Scientist: The target is a DUF1488 domain-containing protein from Methylobacterium, and the binder is a 93-residue minibinder.

Target sequence: MPKHLCIDPHDPYAQHEVLVEFERDGSGLRLVAVIDGYDDDILGDLVEAQREDLRREIADADCPLADPIPMPPNHGTTSSLAPR

Starting binder sequence: GPPPRLDRIYSVNMFLEGGRLIIYAKLLSDPNSPWLRLVFPLSEEEQRRIERHEELVRPGRYMRITLKEFQRMLVDRLGVSHSFLVRIVRALR

The two are predicted to dock like this:
Amino acid sequence: MPKHLCIDPHDPYAQHEVLVEFERDGSGLRLVAVIDGYDDDILGDLVEAQREDLRREIADADCPLADPIPMPPNHGTTSSLAPR
Amino acid sequence: GPPPRLDRIYSVNMFLEGGRLIIYAKLLSDPNSPWLRLVFPLSEEEQRRIERHEELVRPGRYMRITLKEFQRMLVDRLGVSHSFLVRIVRALR
Repeated sequence: MPKHLCIDPHDPYAQHEVLVEFERDGSGLRLVAVIDGYDDDILGDLVEAQREDLRREIADADCPLADPIPMPPNHGTTSSLAPR
Repeated sequence: GPPPRLDRIYSVNMFLEGGRLIIYAKLLSDPNSPWLRLVFPLSEEEQRRIERHEELVRPGRYMRITLKEFQRMLVDRLGVSHSFLVRIVRALR
């Protein structure tokens, strides 16, 4: 059973994770279970928008979200006259 | 075990550019970690909400902040949606 750690959709601060069990099918992802930190399966408590967010998180797992850079530009990030 | 990721300390600068939120971030607890550049397109509503907070969203204003504090600030001060917050958190983990 494929599994992925996702952000708990019930956590407004995105600080807790859920273990999502899923199956790939020809048309997308089918969620099988969403196990929270108390070992409860909360899949049945999620609305469709939350389920779609989990599918997107799994589908995007291989996509880089950030570009490493050697250092941010000093000229673009510092004001010589800015207050504290 | 490693420290909890929520207690990790970052240097963060956020600013608006061309309808996008630009975030520069570096994990300070690892001196060898790279600087990261994150780019998030914003809706007009998101842009209006975020631009009101010039004390937080300003080029060259780097803040030292734990991941936990940063996530709370994004929600409580900037009012970012949950899906937007998830993308930021995934980029920094």

The structures and the effects we discuss are computed by a structural model, not measured; they are likely, but nobody has verified them. Take W35Q/L38F/P59I first, tried on the starting design, which is the running best for now. What happens?

Colleague: The triple mutant is predicted to be strongly damaging, so the running best stays as it is. In that design the binder's Trp35, in a loop beside strand 3, packs on the target's Ile69 and Pro72 and pairs backbone to backbone with Ile69. Leu38, on strand 3, packs on the target's Ala66, while Pro59 has no steady target contact. The model can't place the mutant on the target with confidence, so there are no new contacts to compare. Losing the broad aromatic surface of Trp35 may contribute, but the three swaps can't be separated here.

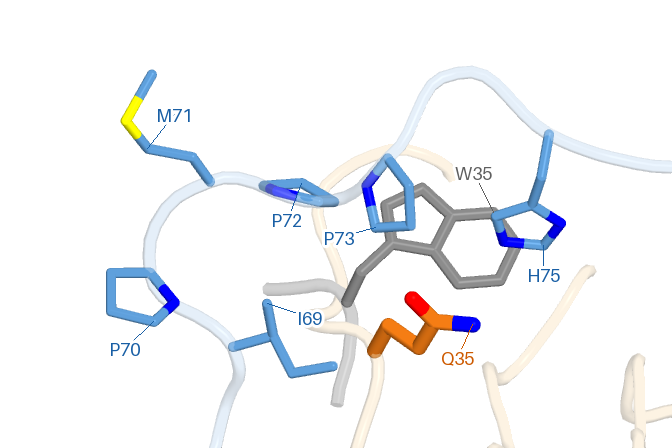
W35Q, with the old side chain in gray, the new one in orange and target residues including Ile69, Met71 and Pro72 in blue. In every panel, a dashed line is a polar contact in that particular model; the description keeps to bonds found in a majority of the models.

Scientist: What about Y62F, on strand 4 of the binder?

Colleague: It is predicted to be tolerated, with no real change, and it isn't carried forward. Tyr62 packs on the target's Pro72. Phe62 keeps that contact and also packs on Asn74 and His75. Nearby, Lys68 gains packing on Gln15, while Gln71 loses one of its hydrogen bonds, the one to the backbone of Tyr13. The likely reason is that both side chains are aromatic, and a flat ring is what this proline-containing stretch mostly meets.

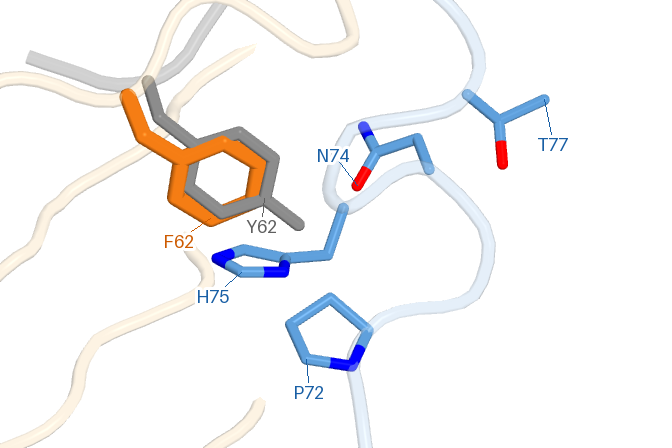
Y62F beside the target's Pro72, Asn74, His75 and Thr77.

Scientist: And R61D, right next door in a loop? That reverses a charge.

Colleague: The model expects little difference, so this swap is tolerated but not kept. Neither Arg61 nor Asp61 makes steady contact with the target. Even a reversed charge probably matters little where the side chain isn't engaged.

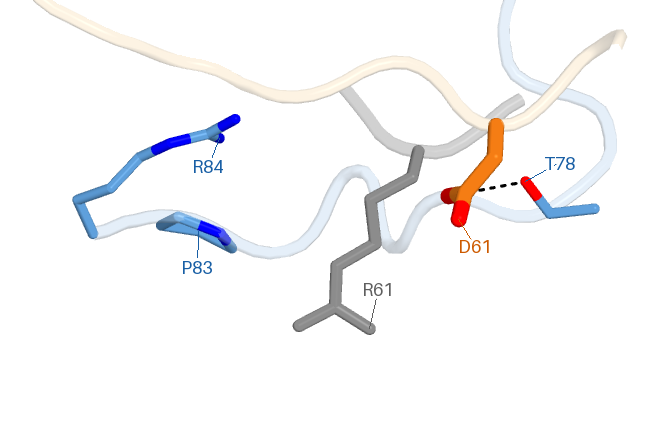
R61D, with the target's Thr78, Pro83 and Arg84.

Scientist: Then Q71I, on helix 2. Does a greasy side chain suit that spot?

Colleague: No, the swap is predicted to be damaging, and the running best keeps Gln71. The glutamine side chain hydrogen-bonds to the backbone of the target's Tyr13 and Ala14. Ile71 packs on Tyr13 instead, but its side chain can't hydrogen-bond, which probably explains the loss. His82 also gives up its hydrogen bond to the backbone of Asp11.

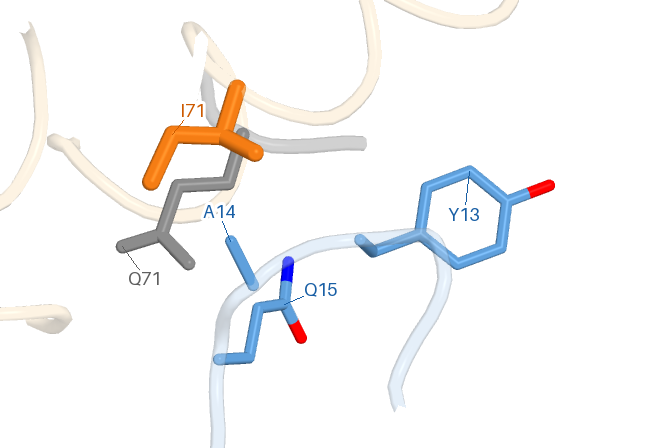
Q71I beside the target's Tyr13, Ala14 and Gln15.

Scientist: R5Y comes next, in the loop near the binder's N-terminus. Arg5 sits close to a glutamate on the target, so how does tyrosine compare?

Colleague: It is predicted to be advantageous, and R5Y joins the running best. Arg5 makes only slight contact with the target's Ile7 and Glu17, despite its opposite charge to Glu17. Tyr5 packs on Glu17 and hydrogen-bonds to it. Around it, the binder's Pro3 now packs on Glu17 and Arg93 forms a salt bridge with it. The costs are His82's hydrogen bond to the backbone of Asp11 and Arg90's packing on Glu57. Tyrosine probably helps by offering both an aromatic ring and a polar group.

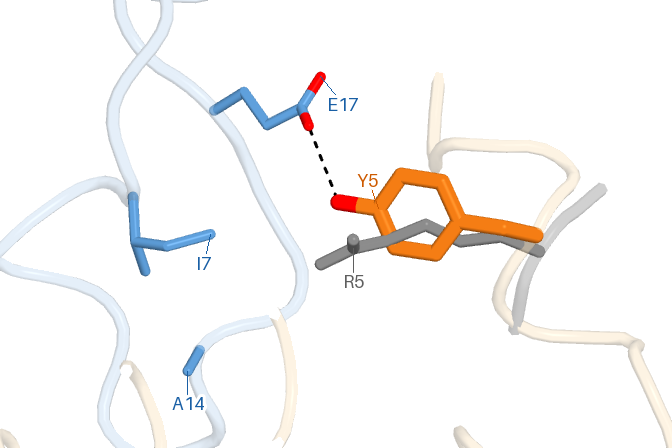
R5Y beside the target's Ile7, Ala14 and Glu17.

Scientist: With Tyr5 in place, consider E17D/L36Q/L38F. Here Glu17 is the binder's own residue, on strand 1, not the target's Glu17.

Colleague: This mutant is predicted to be damaging, so none of its swaps is kept. The binder's residue 17 has no steady target contact before or after. Leu36 and Leu38, both on strand 3, pack on the target's Ala66, and so do Gln36 and Phe38. Elsewhere, Arg90 gains packing on Glu57 and Tyr62 loses packing on Asn74. Putting polar glutamine against Ala66 may be part of the cost, but the contacts are largely preserved and don't settle which swap is responsible.

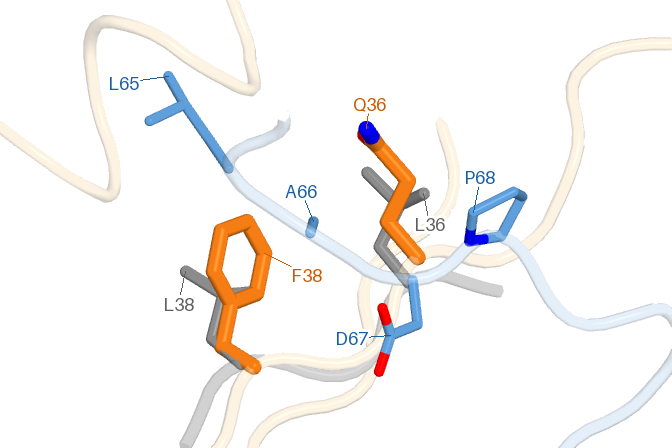
L36Q and L38F, with the target's Leu65, Ala66, Asp67 and Pro68.

Scientist: How does V75M do, on helix 2?

Colleague: It's predicted to be about neutral; the running best keeps Val75. Valine packs on the target's Tyr13, and so does methionine. His82 gains a hydrogen bond to the backbone of Asp11 and packing on Pro12, without a clear predicted benefit. The two side chains are both hydrophobic, which likely makes the exchange easy to absorb.

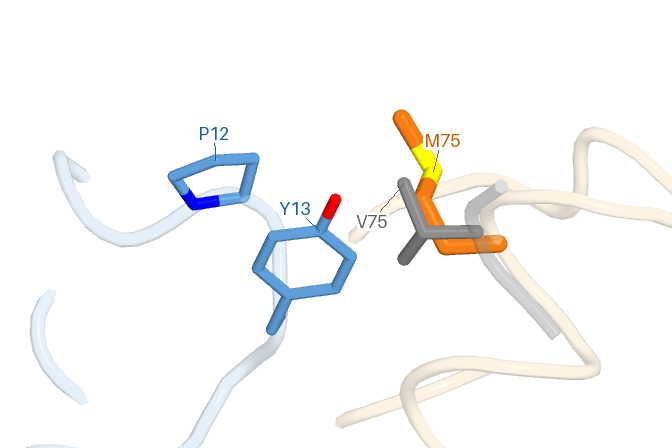
V75M beside the target's Pro12 and Tyr13.

Scientist: F15S/R37I/D76W touches strand 1, strand 3 and helix 2 together. What does the model say?

Colleague: It predicts severe damage, and all three swaps are dropped. Phe15 has no steady contact with the target. Arg37 packs on Ile69 and pairs backbone to backbone with Asp67, while Asp76 packs on Tyr13 and hydrogen-bonds to it. As with the first mutant, the model finds no trustworthy placement on the target, so the new contacts can't be read. Isoleucine and tryptophan both remove a charge, which may matter at Arg37 and Asp76, but the combination doesn't show which swap does the harm.

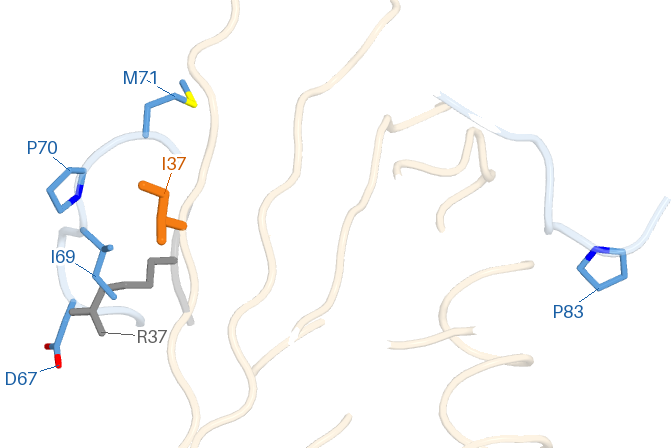
R37I, with the target's Asp67, Ile69, Pro70, Met71 and Pro83.

Scientist: And P2I/F15I/Y62K, again on the running best?

Colleague: Damaging, by the model's prediction, so the running best is unchanged. In it, Tyr62 packs on the target's Asn74 and His75 and hydrogen-bonds to the backbone of Pro73. Lys62 makes no steady contact at all. Ile2 gains packing on His16, where Pro2 only grazed Gln15, and residue 15 stays out of contact in both forms. Ala91 also loses its packing on Leu65. Losing the aromatic ring at 62 is a plausible cause, though the other swaps may share the blame.

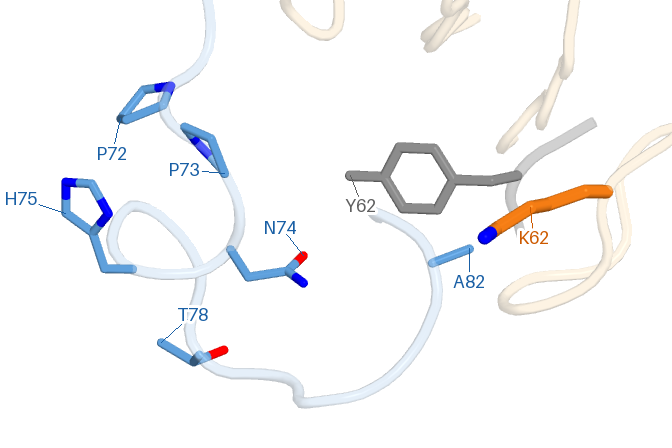
Y62K, with the target's Pro72, Pro73, Asn74 and His75 among the residues drawn.

Scientist: Next is R20M/K68Y/R90N, spread over strand 2, helix 2 and helix 3.

Colleague: Taken together, these are predicted to be tolerated, but they don't improve the running best and aren't adopted. Residue 20 has no steady target contact in either form. Residue 68 keeps its backbone hydrogen bond to Gln15, and Tyr68 adds packing there. Arg90 packs on Asp60 and Leu65 and hydrogen-bonds to the backbone of Asp60; Asn90 turns to Glu57 instead, packing on it and hydrogen-bonding to it. Leu36 gains packing on Pro68, Arg72 a hydrogen bond to Gln15, and His82 one to the backbone of Asp11. These new contacts may offset what Arg90 gives up.

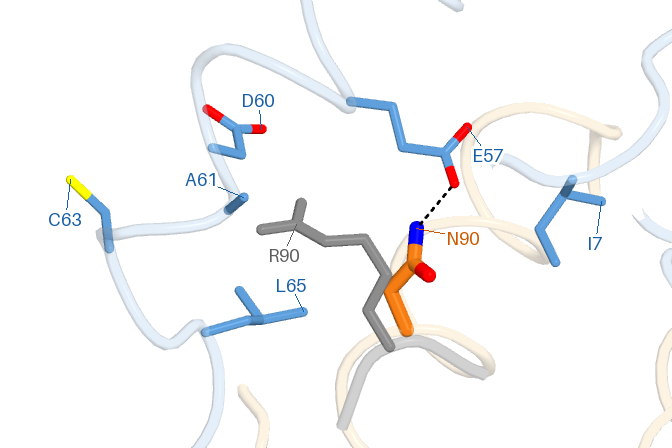
R90N, with the target's Glu57, Asp60, Ala61 and Leu65 among the residues drawn.

Scientist: P2L/Y5R/L38F puts the original arginine back at position 5. What follows?

Colleague: A large predicted loss, so Tyr5 stays in the running best, along with Pro2 and Leu38. Arg5 has no steady target contact, so Tyr5's packing and hydrogen bond with the target's Glu17 both go. Pro3 stops packing on Glu17 too, although Arg93 now packs there. Leu2 loses a slight touch on Gln15, and Phe38 still packs on Ala66. Leu36 gains packing on Pro68, while Arg90 trades Asp60 for Glu57. Losing Tyr5 probably contributes, in line with R5Y alone, but the swaps were made together.

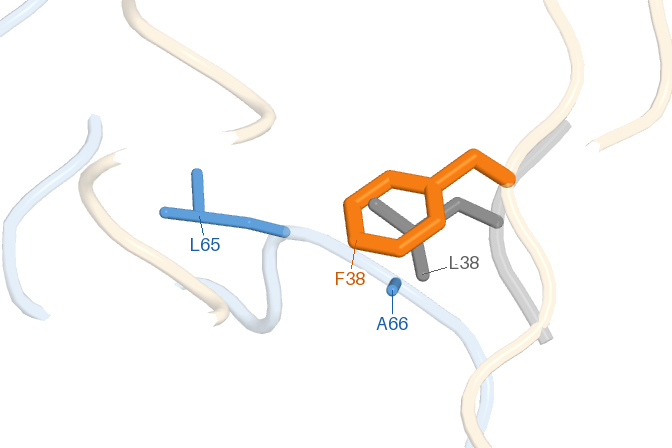
L38F beside the target's Leu65 and Ala66.

Scientist: Now a single swap in the same loop: L6E.

Colleague: That is predicted to be highly damaging, and Leu6 stays. Leucine packs on the target's Gln15; Glu6 makes no steady contact. The effect spreads, as Pro3 loses its packing on Glu17 and Tyr5 its hydrogen bond to it. Leu36, Lys68 and His82 pick up contacts with Pro68, Gln15 and the backbone of Asp11, but these evidently don't compensate. A charged side chain is probably a poor substitute for a greasy one at this packing point.

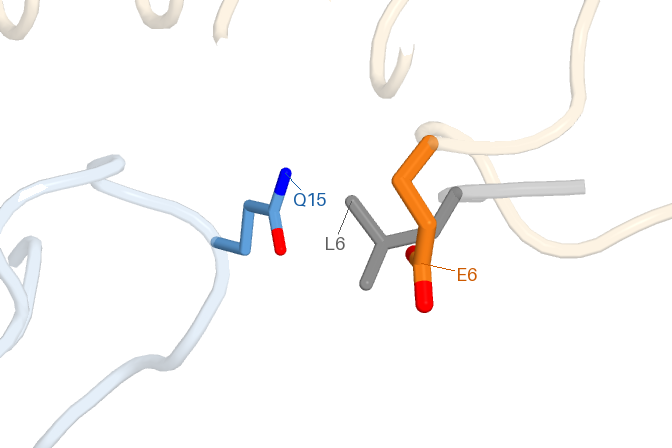
L6E beside the target's Gln15.

Scientist: V86H, on helix 3, places a polar ring near Glu57. Does that pay off?

Colleague: No; the model rates it as strongly damaging, and Val86 is retained. Valine packs on the target's Ile7 and Glu57. His86 still packs on Ile7 and hydrogen-bonds to Glu57, so on contacts alone it looks reasonable. Perhaps a polar side chain is costly beside Ile7, but the contacts themselves don't explain so large a drop.

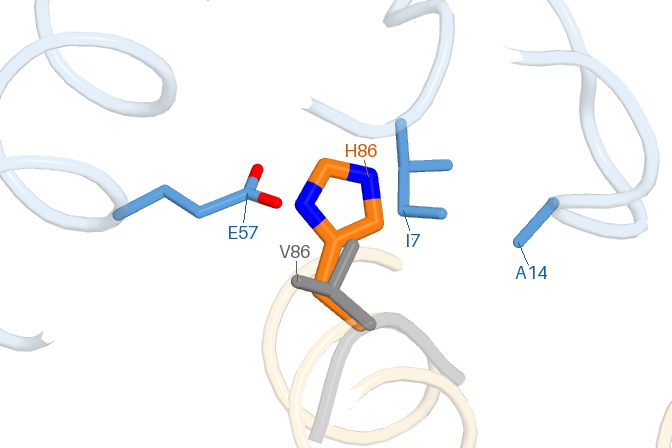
V86H beside the target's Ile7, Ala14 and Glu57.

Scientist: W35I revisits the tryptophan, this time on its own.

Colleague: On its own it is predicted to be damaging, so Trp35 remains. Ile35 packs on Met71, giving up the packing on Ile69 and Pro72 and the backbone pairing with Ile69. Tyr24 loses packing on Pro73, and Tyr62 loses its packing on Asn74 and its hydrogen bond to the backbone of Pro73. Isoleucine is hydrophobic but smaller and not aromatic, so it probably can't cover the same surface.

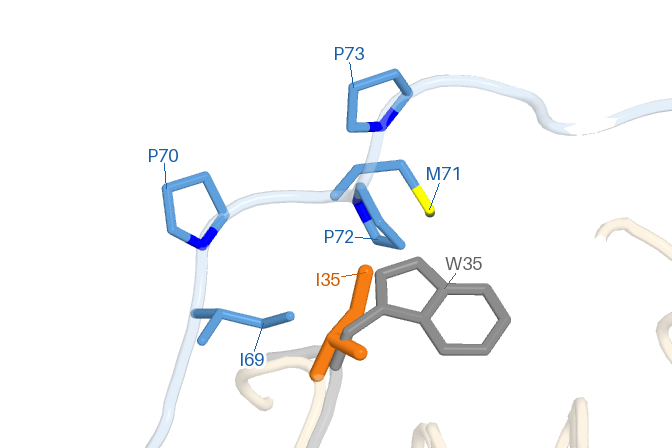
W35I, with the target's Ile69, Pro70, Met71, Pro72 and Pro73.

Scientist: What about E17Q/Y62F/R87K, where position 17 is again the binder's?

Colleague: The combination is predicted to be advantageous, and all three swaps join R5Y in the running best. Gln17, like Glu17 before it, makes no steady target contact. Phe62 gives up the hydrogen bond to the backbone of Pro73 but packs on Pro72 as well as Asn74 and His75. On helix 3, Lys87 packs on Leu65, which Arg87 only brushed. More packing at 62 and 87 may help, but no single swap can claim the gain; Y62F alone was neutral in the starting design.

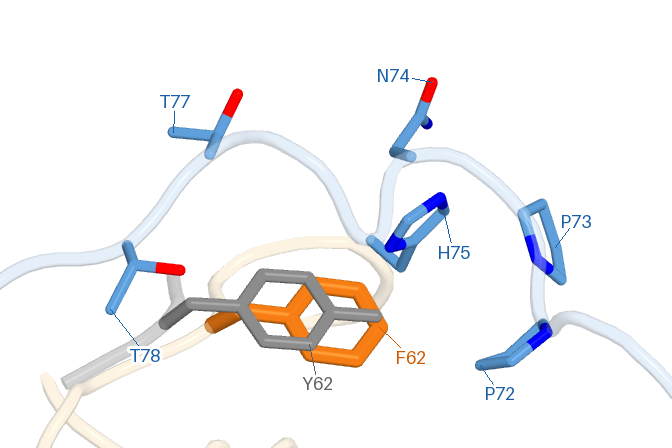
Y62F, with the target's Pro72, Pro73, Asn74 and His75 among the residues drawn.

Scientist: On that new background, how does V75I fare?

Colleague: It is predicted to be damaging, so valine stays. Ile75 still packs on Tyr13, and His82 gains packing on Pro12 and a hydrogen bond to the backbone of Asp11. Those same gains accompanied the neutral V75M, so the contacts don't explain why isoleucine does worse.

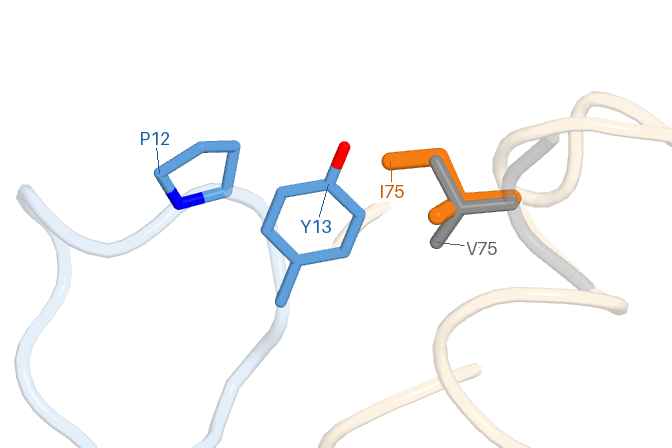
V75I beside the target's Pro12 and Tyr13.

Scientist: And L36F/R77Q/V86A?

Colleague: Damaging again, according to the prediction, and the running best is unchanged. Phe36 keeps Ala66 and adds Pro68, and residue 77 has no steady target contact either way. Ala86 keeps Glu57 but loses Ile7. His82 gains packing on Ile7 and Asp53, and Arg90 on Ala61. The smaller side chain at 86 may leave Ile7 less well covered, though the grouping prevents a firm assignment.

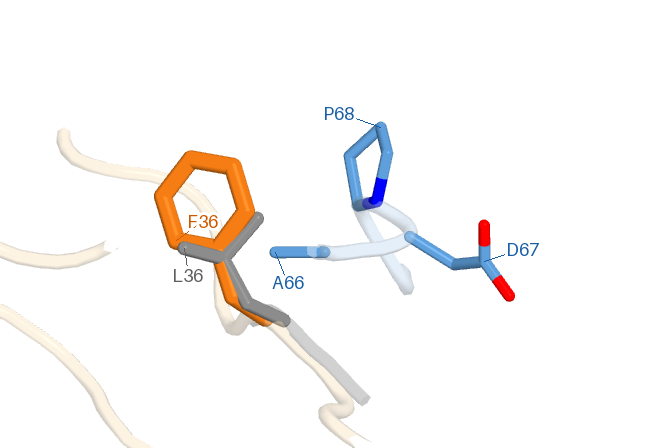
L36F beside the target's Ala66, Asp67 and Pro68.

Scientist: L38I/F62Y/H82R restores the tyrosine at 62 and puts arginine on helix 3. Does it help?

Colleague: It is predicted to be damaging, so Leu38, Phe62 and His82 stay. Ile38 still packs on Ala66. Tyr62 keeps Phe62's packing and adds a hydrogen bond to the backbone of Pro73 and backbone pairing with Ser79. Arg82 keeps Pro9 and gains a salt bridge with Asp53 and a hydrogen bond to the backbone of Ile7. The contacts look richer, so they don't explain the loss.

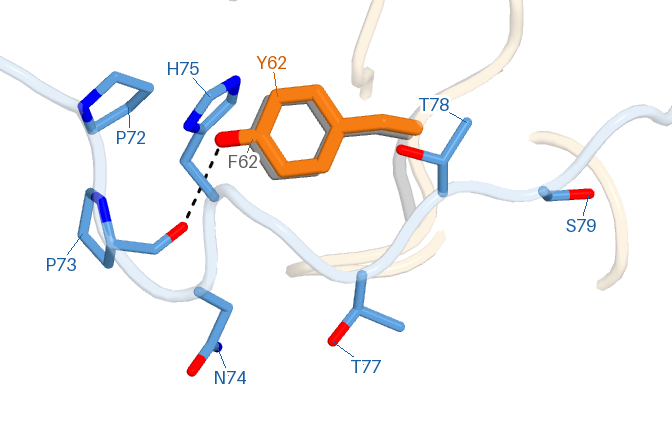
F62Y, with the target's Pro72, Asn74, His75 and Ser79 among the residues drawn.

Scientist: So which design is best overall, and what does it carry?

Colleague: The best is the starting design with R5Y/E17Q/Y62F/R87K, and its predicted improvement over the start is large.

Final binder sequence: GPPPYLDRIYSVNMFLQGGRLIIYAKLLSDPNSPWLRLVFPLSEEEQRRIERHEELVRPGRFMRITLKEFQRMLVDRLGVSHSFLVKIVRALR

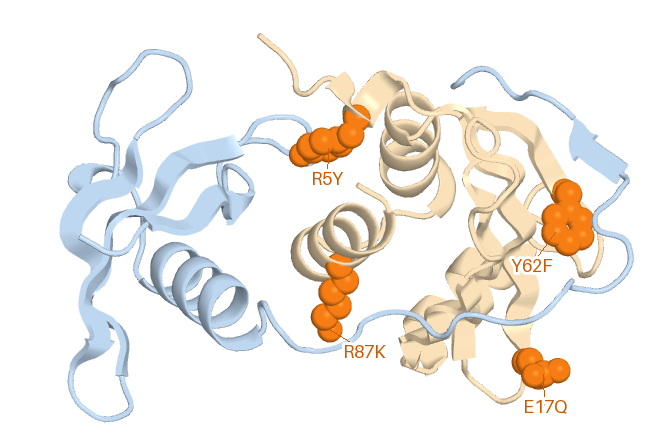
The whole final complex, with the target in pale blue, the binder in pale orange and the side chains that differ from the start as orange spheres.

Scientist: What does this target want from a binder, then?

Colleague: The predictions favor an aromatic side chain at 5 that can both pack on and hydrogen-bond to the target's Glu17, with a hydrophobic one at 6 against Gln15. They favor tryptophan at 35, over Ile69 and Pro72, and an aromatic at 62, over Pro72, Asn74 and His75. Phenylalanine and tyrosine are close at 62, and lysine looks poor, though it was tried only in company.

On helix 2, keep Gln71 for its hydrogen bonds to the backbone of Tyr13 and Ala14, and a hydrophobic residue at 75 against Tyr13: valine or methionine, rather than isoleucine. On helix 3, keep valine at 86, near Ile7 and Glu57; histidine fails there alone, and alanine is doubtful because it came with other swaps. Lysine at 87 is a reasonable choice beside Leu65, with its own share of the gain unknown.

Leucine is the safer choice at 36 and 38, near Ala66, since every mutant changing either one fared worse, always alongside other swaps. Arg37 and Asp76 are also best left alone, on similarly mixed evidence. Avoid putting a charge at 6 or trading away the tryptophan at 35. And don't judge a swap by added contacts alone: V86H and L38I/F62Y/H82R both gain polar contacts, yet both are predicted to be worse.